Designing a minibinder against a MOSC domain protein

The target is a MOSC domain-containing protein from the Terrabacteria group: MAQGWVEGIFICPTASMPMISLDAVRAIAGEGLEGDRYQKGIGFYSDGQDGRQLTLIEVEDLEQLESTYNVSLAQHECRRNLVTRGIRLPDLIGKRFQVGNVTCLGIRMCPPCNHLEELTRPGPLRGLARSGGIRAHILTDGVIHVGDQVIGDW

The starting design is an 88-residue minibinder: MNEYQRLAEIGKEASRALWKIYDEYFREFERYKELLARAGGDEAERARIKIAEYGASLHMMENILDIIDAFIIMNIFRGEEAEAAARQ

The predicted pose of the binder on its target:
């Protein structure tokens, strides 16, 4: 059984502002993380198929960004909601997975954006192009905590 | 600098420009949400319409930004391939 854990939780109430680090956050099925800009209403105006409710990235991808491309990017700078350790997130695409007691569905790869480079430093767009994490839908309500298990292959 | 790298830079310029518009629209989206919290009657209904209009626009702009980012990334890779080919 593939499993890892949540190492960091981040939300962005405003797209161009620094991410806010949290110890815990309410996940709202079909919407996103409480306080994140998608949950605040943008996701309501989508057709519900865009995969934008939740973003995740492996801390291992950030470590490889530094070792391979010599680009240092902190967890709070990567502009992803959940930073995980110990699990291969691309393996979850098309599958249900658990984050603590919250059920999610992996939707697709989440490539880096140029906005990330504009807000931080040059390099992440190239260095994370094939390893920028995934987008997911939230299927059930719950509270996600730093340290919660991430369990795939259900 | 090869032509693919130049195209990637043009894409970055387009992305920056659209994000400025996005930020303006997001501020209006939030402003109308605040107005709705204090409004009644016809004012509240007008605010709900504006919130829906700005929300849909923001969503579409995010889709367009995804396309621009894909264009940028593709041209970064094509530029690397062109440099590798030029070395034999």
């Amino acid at each position: 059984m593939a499993q890892g854990w949540v190492e960091g939780i981040f939300i962005c109430p405003t797209a161009s502002m620094p991410m806010i680090s949290l110890d815990a956050v309410r996940a709202i099925a079909g919407e996103g993380l409480e306080g994140d800009r998608y949950q605040k209403g943008i996701g309501f105006y989508s057709d519900g198929q865009d995969g934008r409710q939740l973003t995740l990235i492996e801390v291992e991808d950030l470590e490889q960004l530094e070792s391979t491309y010599n680009v240092s990017l902190a967890q709070h700078e990567c502009r992803r909601n959940l930073v995980t350790r110990g699990i291969r997130l691309p393996d979850l695409i098309g599958k249900r997975f658990q984050v603590g007691n919250v059920t999610c569905l992996g939707i697709r790869m989440c490539p880096p954006c140029n906005h990330l480079e504009e807000l931080t430093r040059p390099g992440p767009l190239r260095g994370l192009a094939r390893s920028g994490g995934i987008r997911a839908h939230i299927l059930t309500d719950g509270v996600i905590h730093v340290g919660d298990q991430v369990i795939g292959d259900w | 600098m090869n032509e693919y790298q130049r195209l990637a830079e043009i894409g970055k310029e387009a992305s920056r420009a659209l994000w400025k518009i996005y930020d303006e629209y997001f501020r209006e989206f939030e402003r109308y949400k605040e107005l709705l919290a204090r409004a009644g009657g016809d004012e509240a209904e007008r605010a709900r319409i504006k919130i829906a209009e700005y929300g849909a626009s923001l969503h579409m702009m995010e889709n367009i930004l995804d396309i621009i980012d894909a264009f940028i990334i593709m041209n970064i890779f094509r530029g690397e391939e062109a440099e590798a080919a030029a070395r034999q």

The site consists mainly of loops and helices and is rich in arginine. Binder helix 1 lies against target Thr14 to Ser16, Arg37 to Tyr45, and Asn114 to Glu118. Binder helix 2 runs from target Tyr45, past Arg52 and Arg135, to Leu125 through Arg130. All structures and outcomes here are computed, not measured.

Problem: In the starting design, our first lead, Trp19 rests on target His115, Phe29 covers Gly41 and Tyr45, and Glu62 forms salt bridges with Arg37 and Arg52. What follows from Trp19 to Leu, Phe29 to Leu and Glu62 to Tyr?

Solution: The variant comes out behind in the prediction. Leu19 keeps His115, but Leu29 misses Tyr45, and Tyr62 only leans on Arg52. Lost charge pairing and reduced packing probably both contribute.

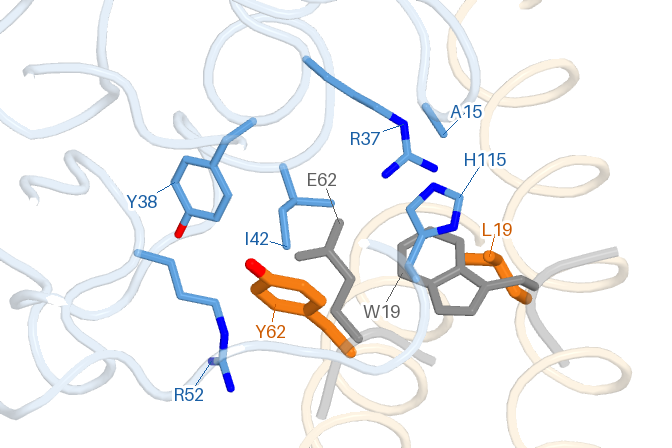
Glu62 to Tyr and Trp19 to Leu near target Arg37, Arg52 and His115, with old side chains gray, new ones orange and target residues blue. Here and below, any dashes link polar atoms that lie close in one sampled model; some don't hold up in repeat predictions, and the text doesn't count them.

Problem: Binder Phe26 sits against target Thr14, Arg37 and Ile42, and Phe77 against Arg126, Ala129 and Arg130. How do Phe26 to Ala and Phe77 to Tyr fare?

Solution: Binding is predicted to be weaker. Ala26 merely grazes target Ala15, and Tyr77 loses Arg126. A methyl group likely covers too little of the surface the ring vacates, though either substitution could be responsible.

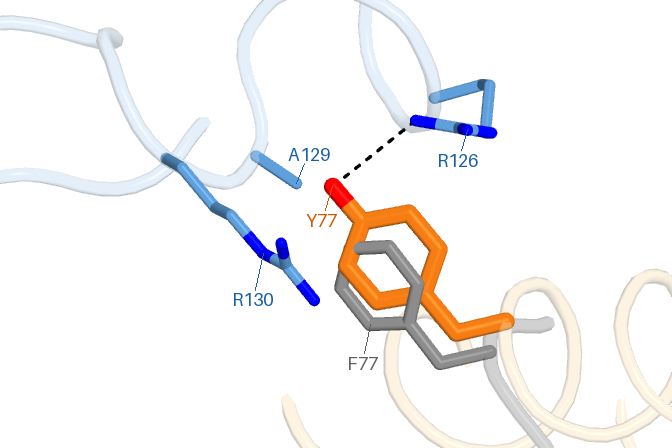
Phe77 to Tyr beside target Arg126, Ala129 and Arg130.

Problem: Binder Tyr22, a turn from Phe26, touches target Ala15 and hydrogen-bonds to Arg37. What about Tyr22 to Asp with Phe26 to Trp?

Solution: The prediction is about level, so the current lead stays. Asp22 has no lasting contact, while Trp26 spans target Ala15, Arg37, Gly41 and Ile42. The larger ring may offset losses at binder position 22 and around target Tyr45.

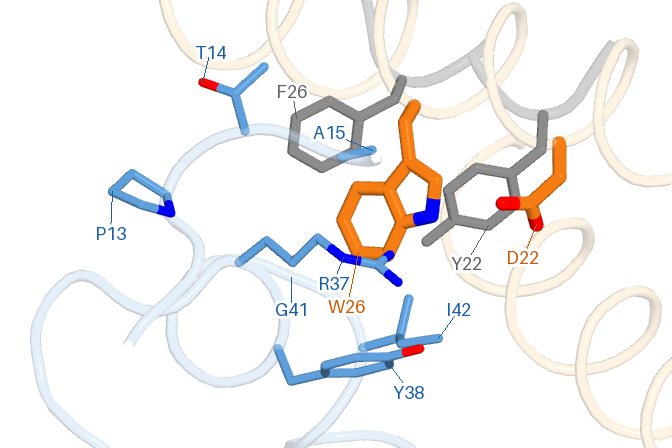
Phe26 to Trp and Tyr22 to Asp near target Ala15, Arg37 and Ile42.

Problem: Binder Phe29 covers target Gly41 and Tyr45, Glu30 pairs with Lys40, and His59 touches Ser46 and hydrogen-bonds to Asp50. What do Phe29 to Glu, Glu30 to Ile and His59 to Lys do?

Solution: This variant falls far behind in the prediction. Glu29 and Ile30 hold no steady contact, and Lys59 only brushes target Lys40 to Ile42. Removing aromatic packing, a salt bridge and a hydrogen bond together probably loosens this end of the interface.

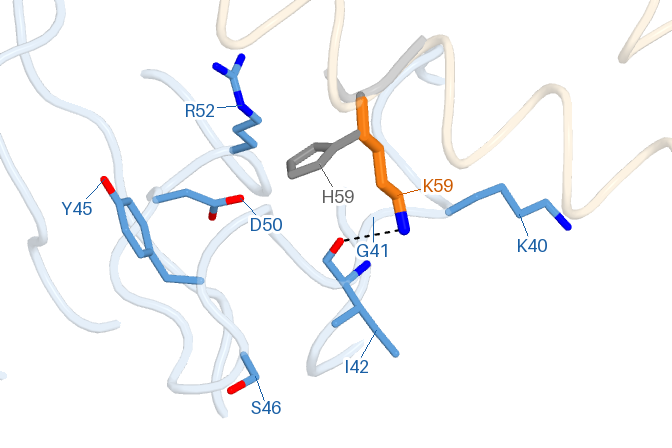
His59 to Lys with target Lys40, Ile42, Ser46 and Asp50.

Problem: Binder Asp23 hydrogen-bonds to target Ser16, while Tyr22 and Phe26 both contact Arg37. What is the effect of Tyr22 to Ala, Asp23 to Ser and Phe26 to Ile?

Solution: The variant is predicted to bind more weakly. Ala22 and Ser23 disengage, and Ile26 meets only target Ala15. Binder Phe29 and Glu30 also lose contacts, suggesting that the smaller side chains seat helix 1 less well.

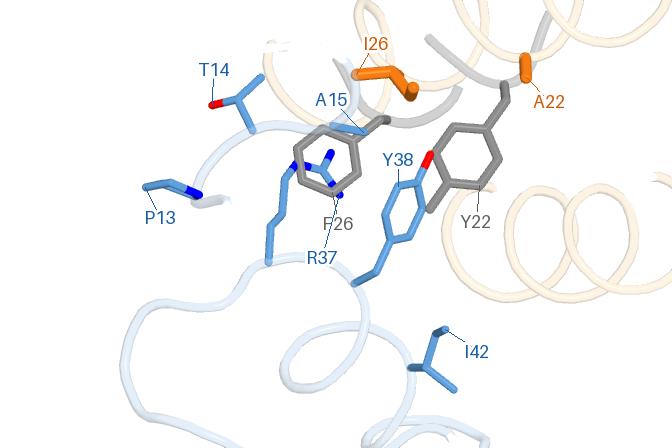
Phe26 to Ile and Tyr22 to Ala near target Thr14, Ala15 and Arg37.

Problem: Binder Ala52 touches target Tyr45, Ala56 grazes it, and Glu62 pairs with Arg37 and Arg52. How do Ala52 to Arg, Ala56 to Tyr and Glu62 to Val compare with the current lead?

Solution: They come out behind in the prediction. The binder's new Arg52 and Tyr56 both lie on Tyr45, but Val62 offers target Arg52 only nonpolar contact. As with tyrosine at position 62, the missing carboxylate is a likely cost.

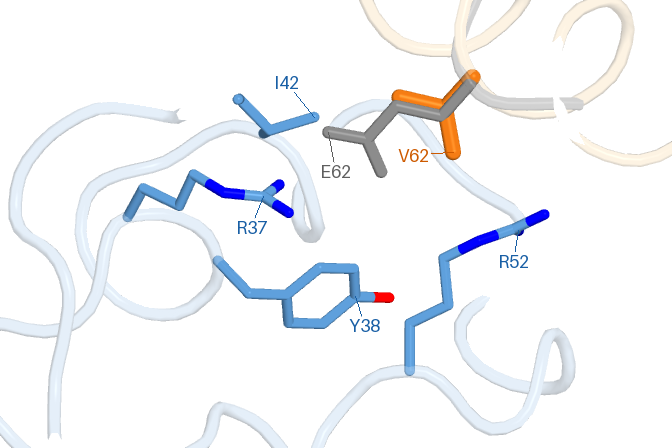
Glu62 to Val beside target Arg37 and Arg52.

Problem: Binder Leu58 rests on target Ile42, and Ile76 on Leu125 and Arg126. What happens with Leu58 to Tyr and Ile76 to Gln?

Solution: Predicted binding is much weaker. The binder cannot be placed reliably, so no contacts explain the result. Bulkier or more polar groups may fit these greasy spots poorly.

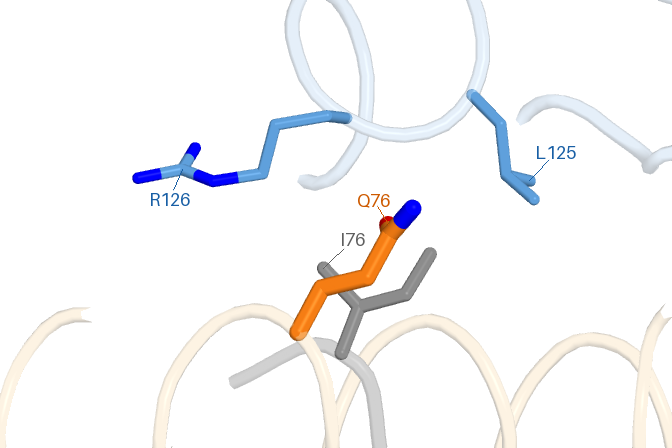
Ile76 to Gln with target Leu125 and Arg126.

Problem: Binder Ala56 grazes target Tyr45, Asn63 hydrogen-bonds to Arg52, and Asp66 pairs with Arg52 and Arg135. What comes of Ala56 to Ser, Asn63 to Gln and Asp66 to Arg?

Solution: The prediction puts this variant behind. Ser56 changes little, Gln63 loses its partner, and Arg66 brings positive charge close to target Arg52 and Arg135. Repulsion in place of attraction is a plausible cause.

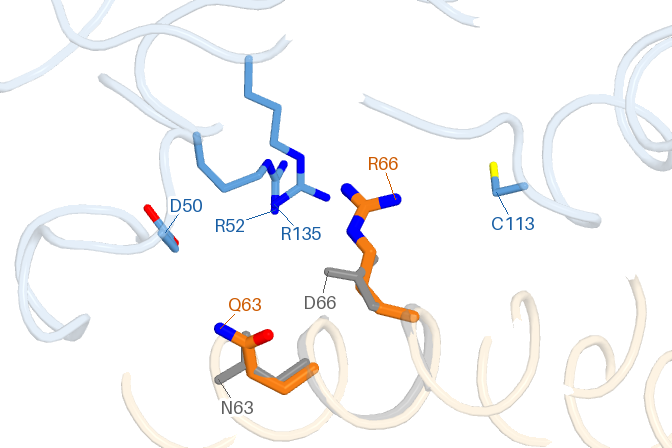
Asp66 to Arg and Asn63 to Gln near target Arg52 and Arg135.

Problem: Binder Asp23 bonds to target Ser16, Leu58 touches Ile42, and Ile73 lies against Pro112 and Leu125. How do Asp23 to Trp, Leu58 to Val and Ile73 to Ala fare?

Solution: The variant is predicted to bind far more weakly, and its placement is too uncertain to read contacts from. Shorter hydrophobic side chains may leave gaps, and tryptophan may crowd a polar spot.

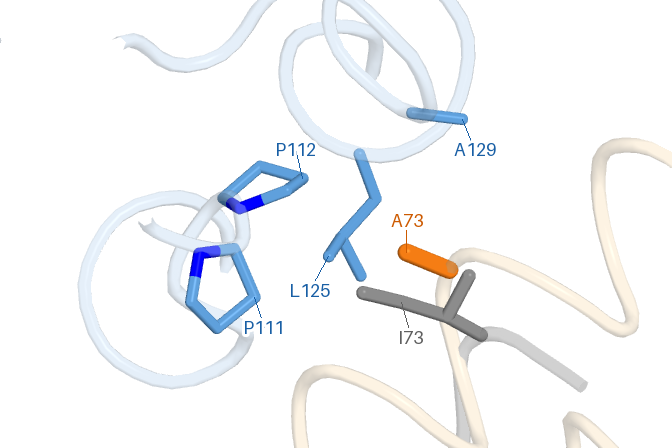
Ile73 to Ala with target Pro112, Leu125 and Ala129.

Problem: Binder Phe26 contacts target Thr14, Arg37 and Ile42, while Asp69 touches Cys113 and bonds to the Asn114 backbone. What about Phe26 to Glu with Asp69 to Asn?

Solution: The pair comes out ahead in the prediction and is carried into the current lead. Glu26 lies along target Thr14 and Ala15, hydrogen-bonding to the Ala15 backbone. Asn69 keeps the old contacts and adds a bond to the Pro112 backbone, as an amide can donate hydrogen bonds where a carboxylate only accepts. Either backbone bond could underlie the gain.

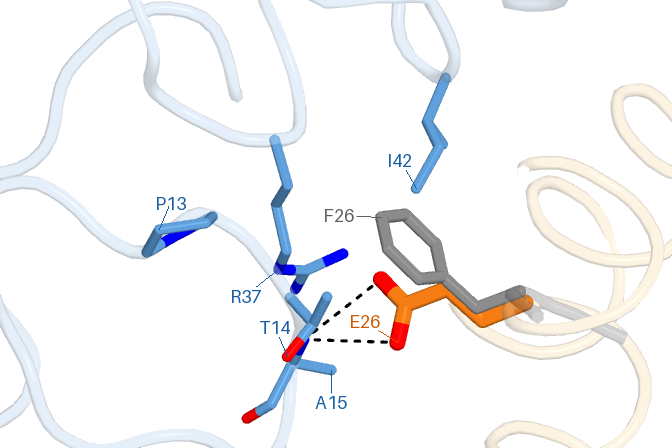
Phe26 to Glu beside target Thr14, Ala15 and Arg37.

Problem: Binder Asn69 now bonds to the target backbone at Pro112 and Asn114, and Phe77 touches Arg126, Ala129 and Arg130. What do Asn69 to His and Phe77 to Tyr do?

Solution: They land far behind the current lead in the prediction. Tyr77 adds a hydrogen bond to Arg130, but His69 retains only its contact with Cys113. The ring probably cannot match the amide's backbone bonding, although tyrosine may share the blame.

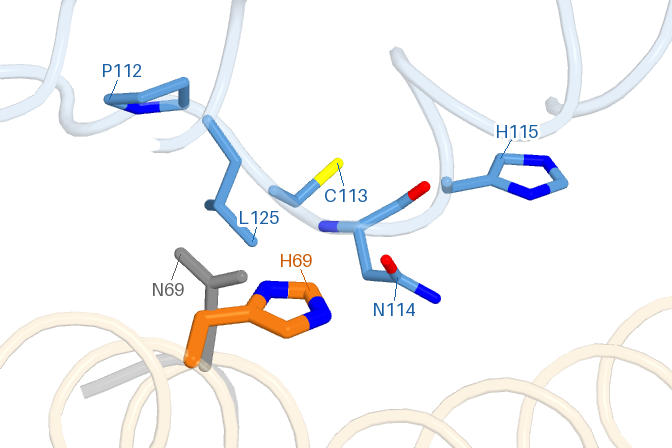
Asn69 to His with target Pro112, Cys113 and Asn114.

Problem: Binder Asn63 hydrogen-bonds to target Arg52, and Glu80 forms a salt bridge with Arg126. What follows from Asn63 to Asp and Glu80 to Gln?

Solution: Weaker binding is predicted. Asp63 gains a salt bridge with Arg52, while Gln80 touches Arg126 without pairing charges, and binder Phe77 slips off that arginine. The lost bridge may be worth more than the new one.

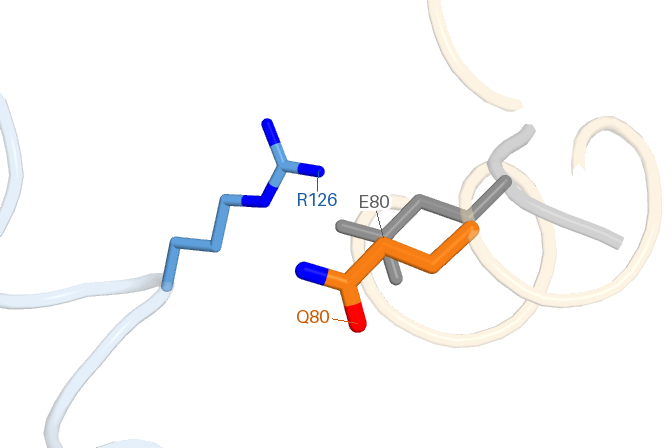
Glu80 to Gln beside target Arg126.

Problem: In the current lead, Lys12 touches target Asn114, His59 meets Tyr45, Ser46 and Asp50, and Asp66 pairs with Arg52 and Arg135. How do Lys12 to Arg, His59 to Asn and Asp66 to Glu compare?

Solution: This variant is predicted to bind more tightly and becomes the current lead. Arg12 hydrogen-bonds to target Asn114 and pairs with Glu117, Asn59 bonds to Arg52, and Glu66 bridges Arg52 and Arg108. Longer reach with unchanged charge may help at positions 12 and 66, but no substitution can be credited alone.

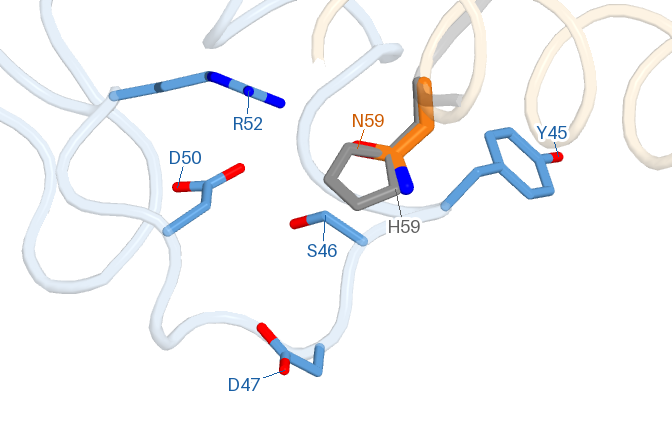
His59 to Asn near target Tyr45, Ser46, Asp50 and Arg52.

Problem: Binder Phe29 covers target Gly41 and Tyr45, Ile72 touches Asn114, and Glu80 pairs with Arg126. What happens with Phe29 to Ala, Ile72 to Asp and Glu80 to Arg?

Solution: The variant comes out far behind in the prediction, with no dependable bound arrangement to inspect. Lost hydrophobic packing and a positive charge facing target Arg126 are reasonable suspects.

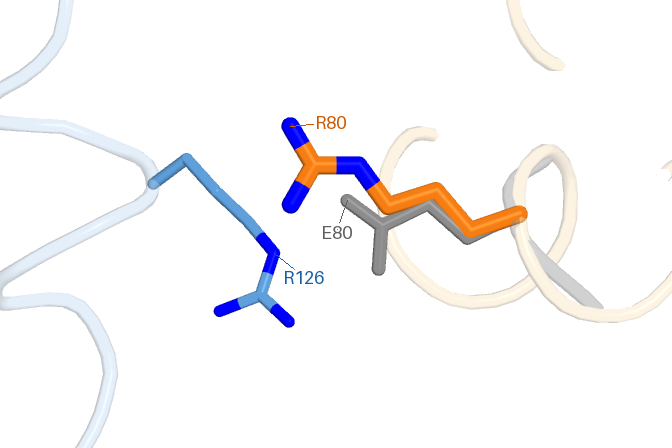
Glu80 to Arg beside target Arg126, with the variant laid onto the earlier design's pose.

Problem: Binder Asp23 bonds to target Ser16, and Phe77 rests on Arg126, Ala129 and Arg130. What is the effect of Asp23 to Glu and Phe77 to Leu?

Solution: Tighter binding is predicted, and both substitutions are kept. Each new residue retains the old partners, so direct contacts do not explain the gain. Binder Asn59 trades target Arg52 for the Ile42 backbone, and Glu62 now touches Ile42, which may reflect a small resettling.

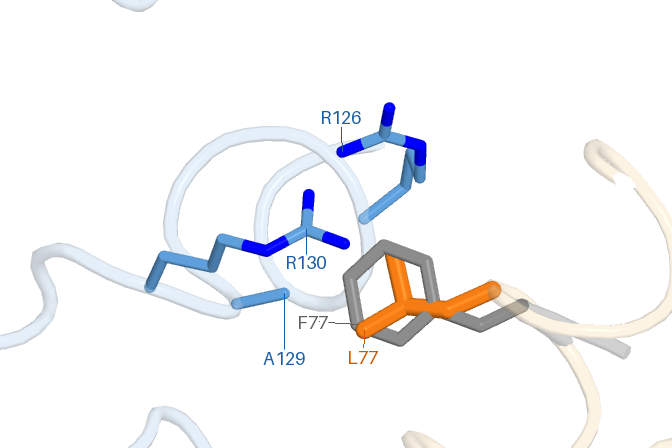
Phe77 to Leu with target Arg126, Ala129 and Arg130.

The best design overall combines Lys12 to Arg, Asp23 to Glu, Phe26 to Glu, His59 to Asn, Asp66 to Glu, Asp69 to Asn and Phe77 to Leu. It comes out far ahead of the start in the prediction, with a confidently modelled interface.

Its sequence is: MNEYQRLAEIGREASRALWKIYEEYEREFERYKELLARAGGDEAERARIKIAEYGASLNMMENILEIINAFIIMNILRGEEAEAAARQ

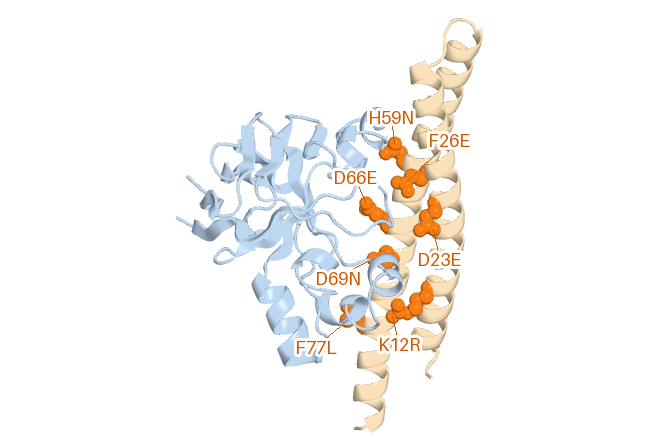
The final complex, with the target pale blue, the binder pale orange and side chains that differ from the start as orange spheres.

The predictions favor acidic binder residues facing the target's arginines: Glu62 at Arg37, Glu66 among Arg52, Arg108 and Arg135, and Glu80 at Arg126. Positive charge suits binder positions 12 and 16, opposite target Glu117 and Glu118. Polar side chains that bond to the target backbone are favored at 26, 59 and 69, along with an acid at 23 for target Ser16.

They also favor keeping hydrophobic packing, with binder Phe29 and Leu58 on the target patch around Ile42 and Tyr45, and Ile72, Ile73, Ile76 and Leu77 around Leu125 to Arg130. Avoid stripping these patches or making them polar, removing the negative charge at 62, 66 or 80, or placing histidine at 69 or tyrosine at 77. Because every variant combines substitutions, each position's preference remains an inference.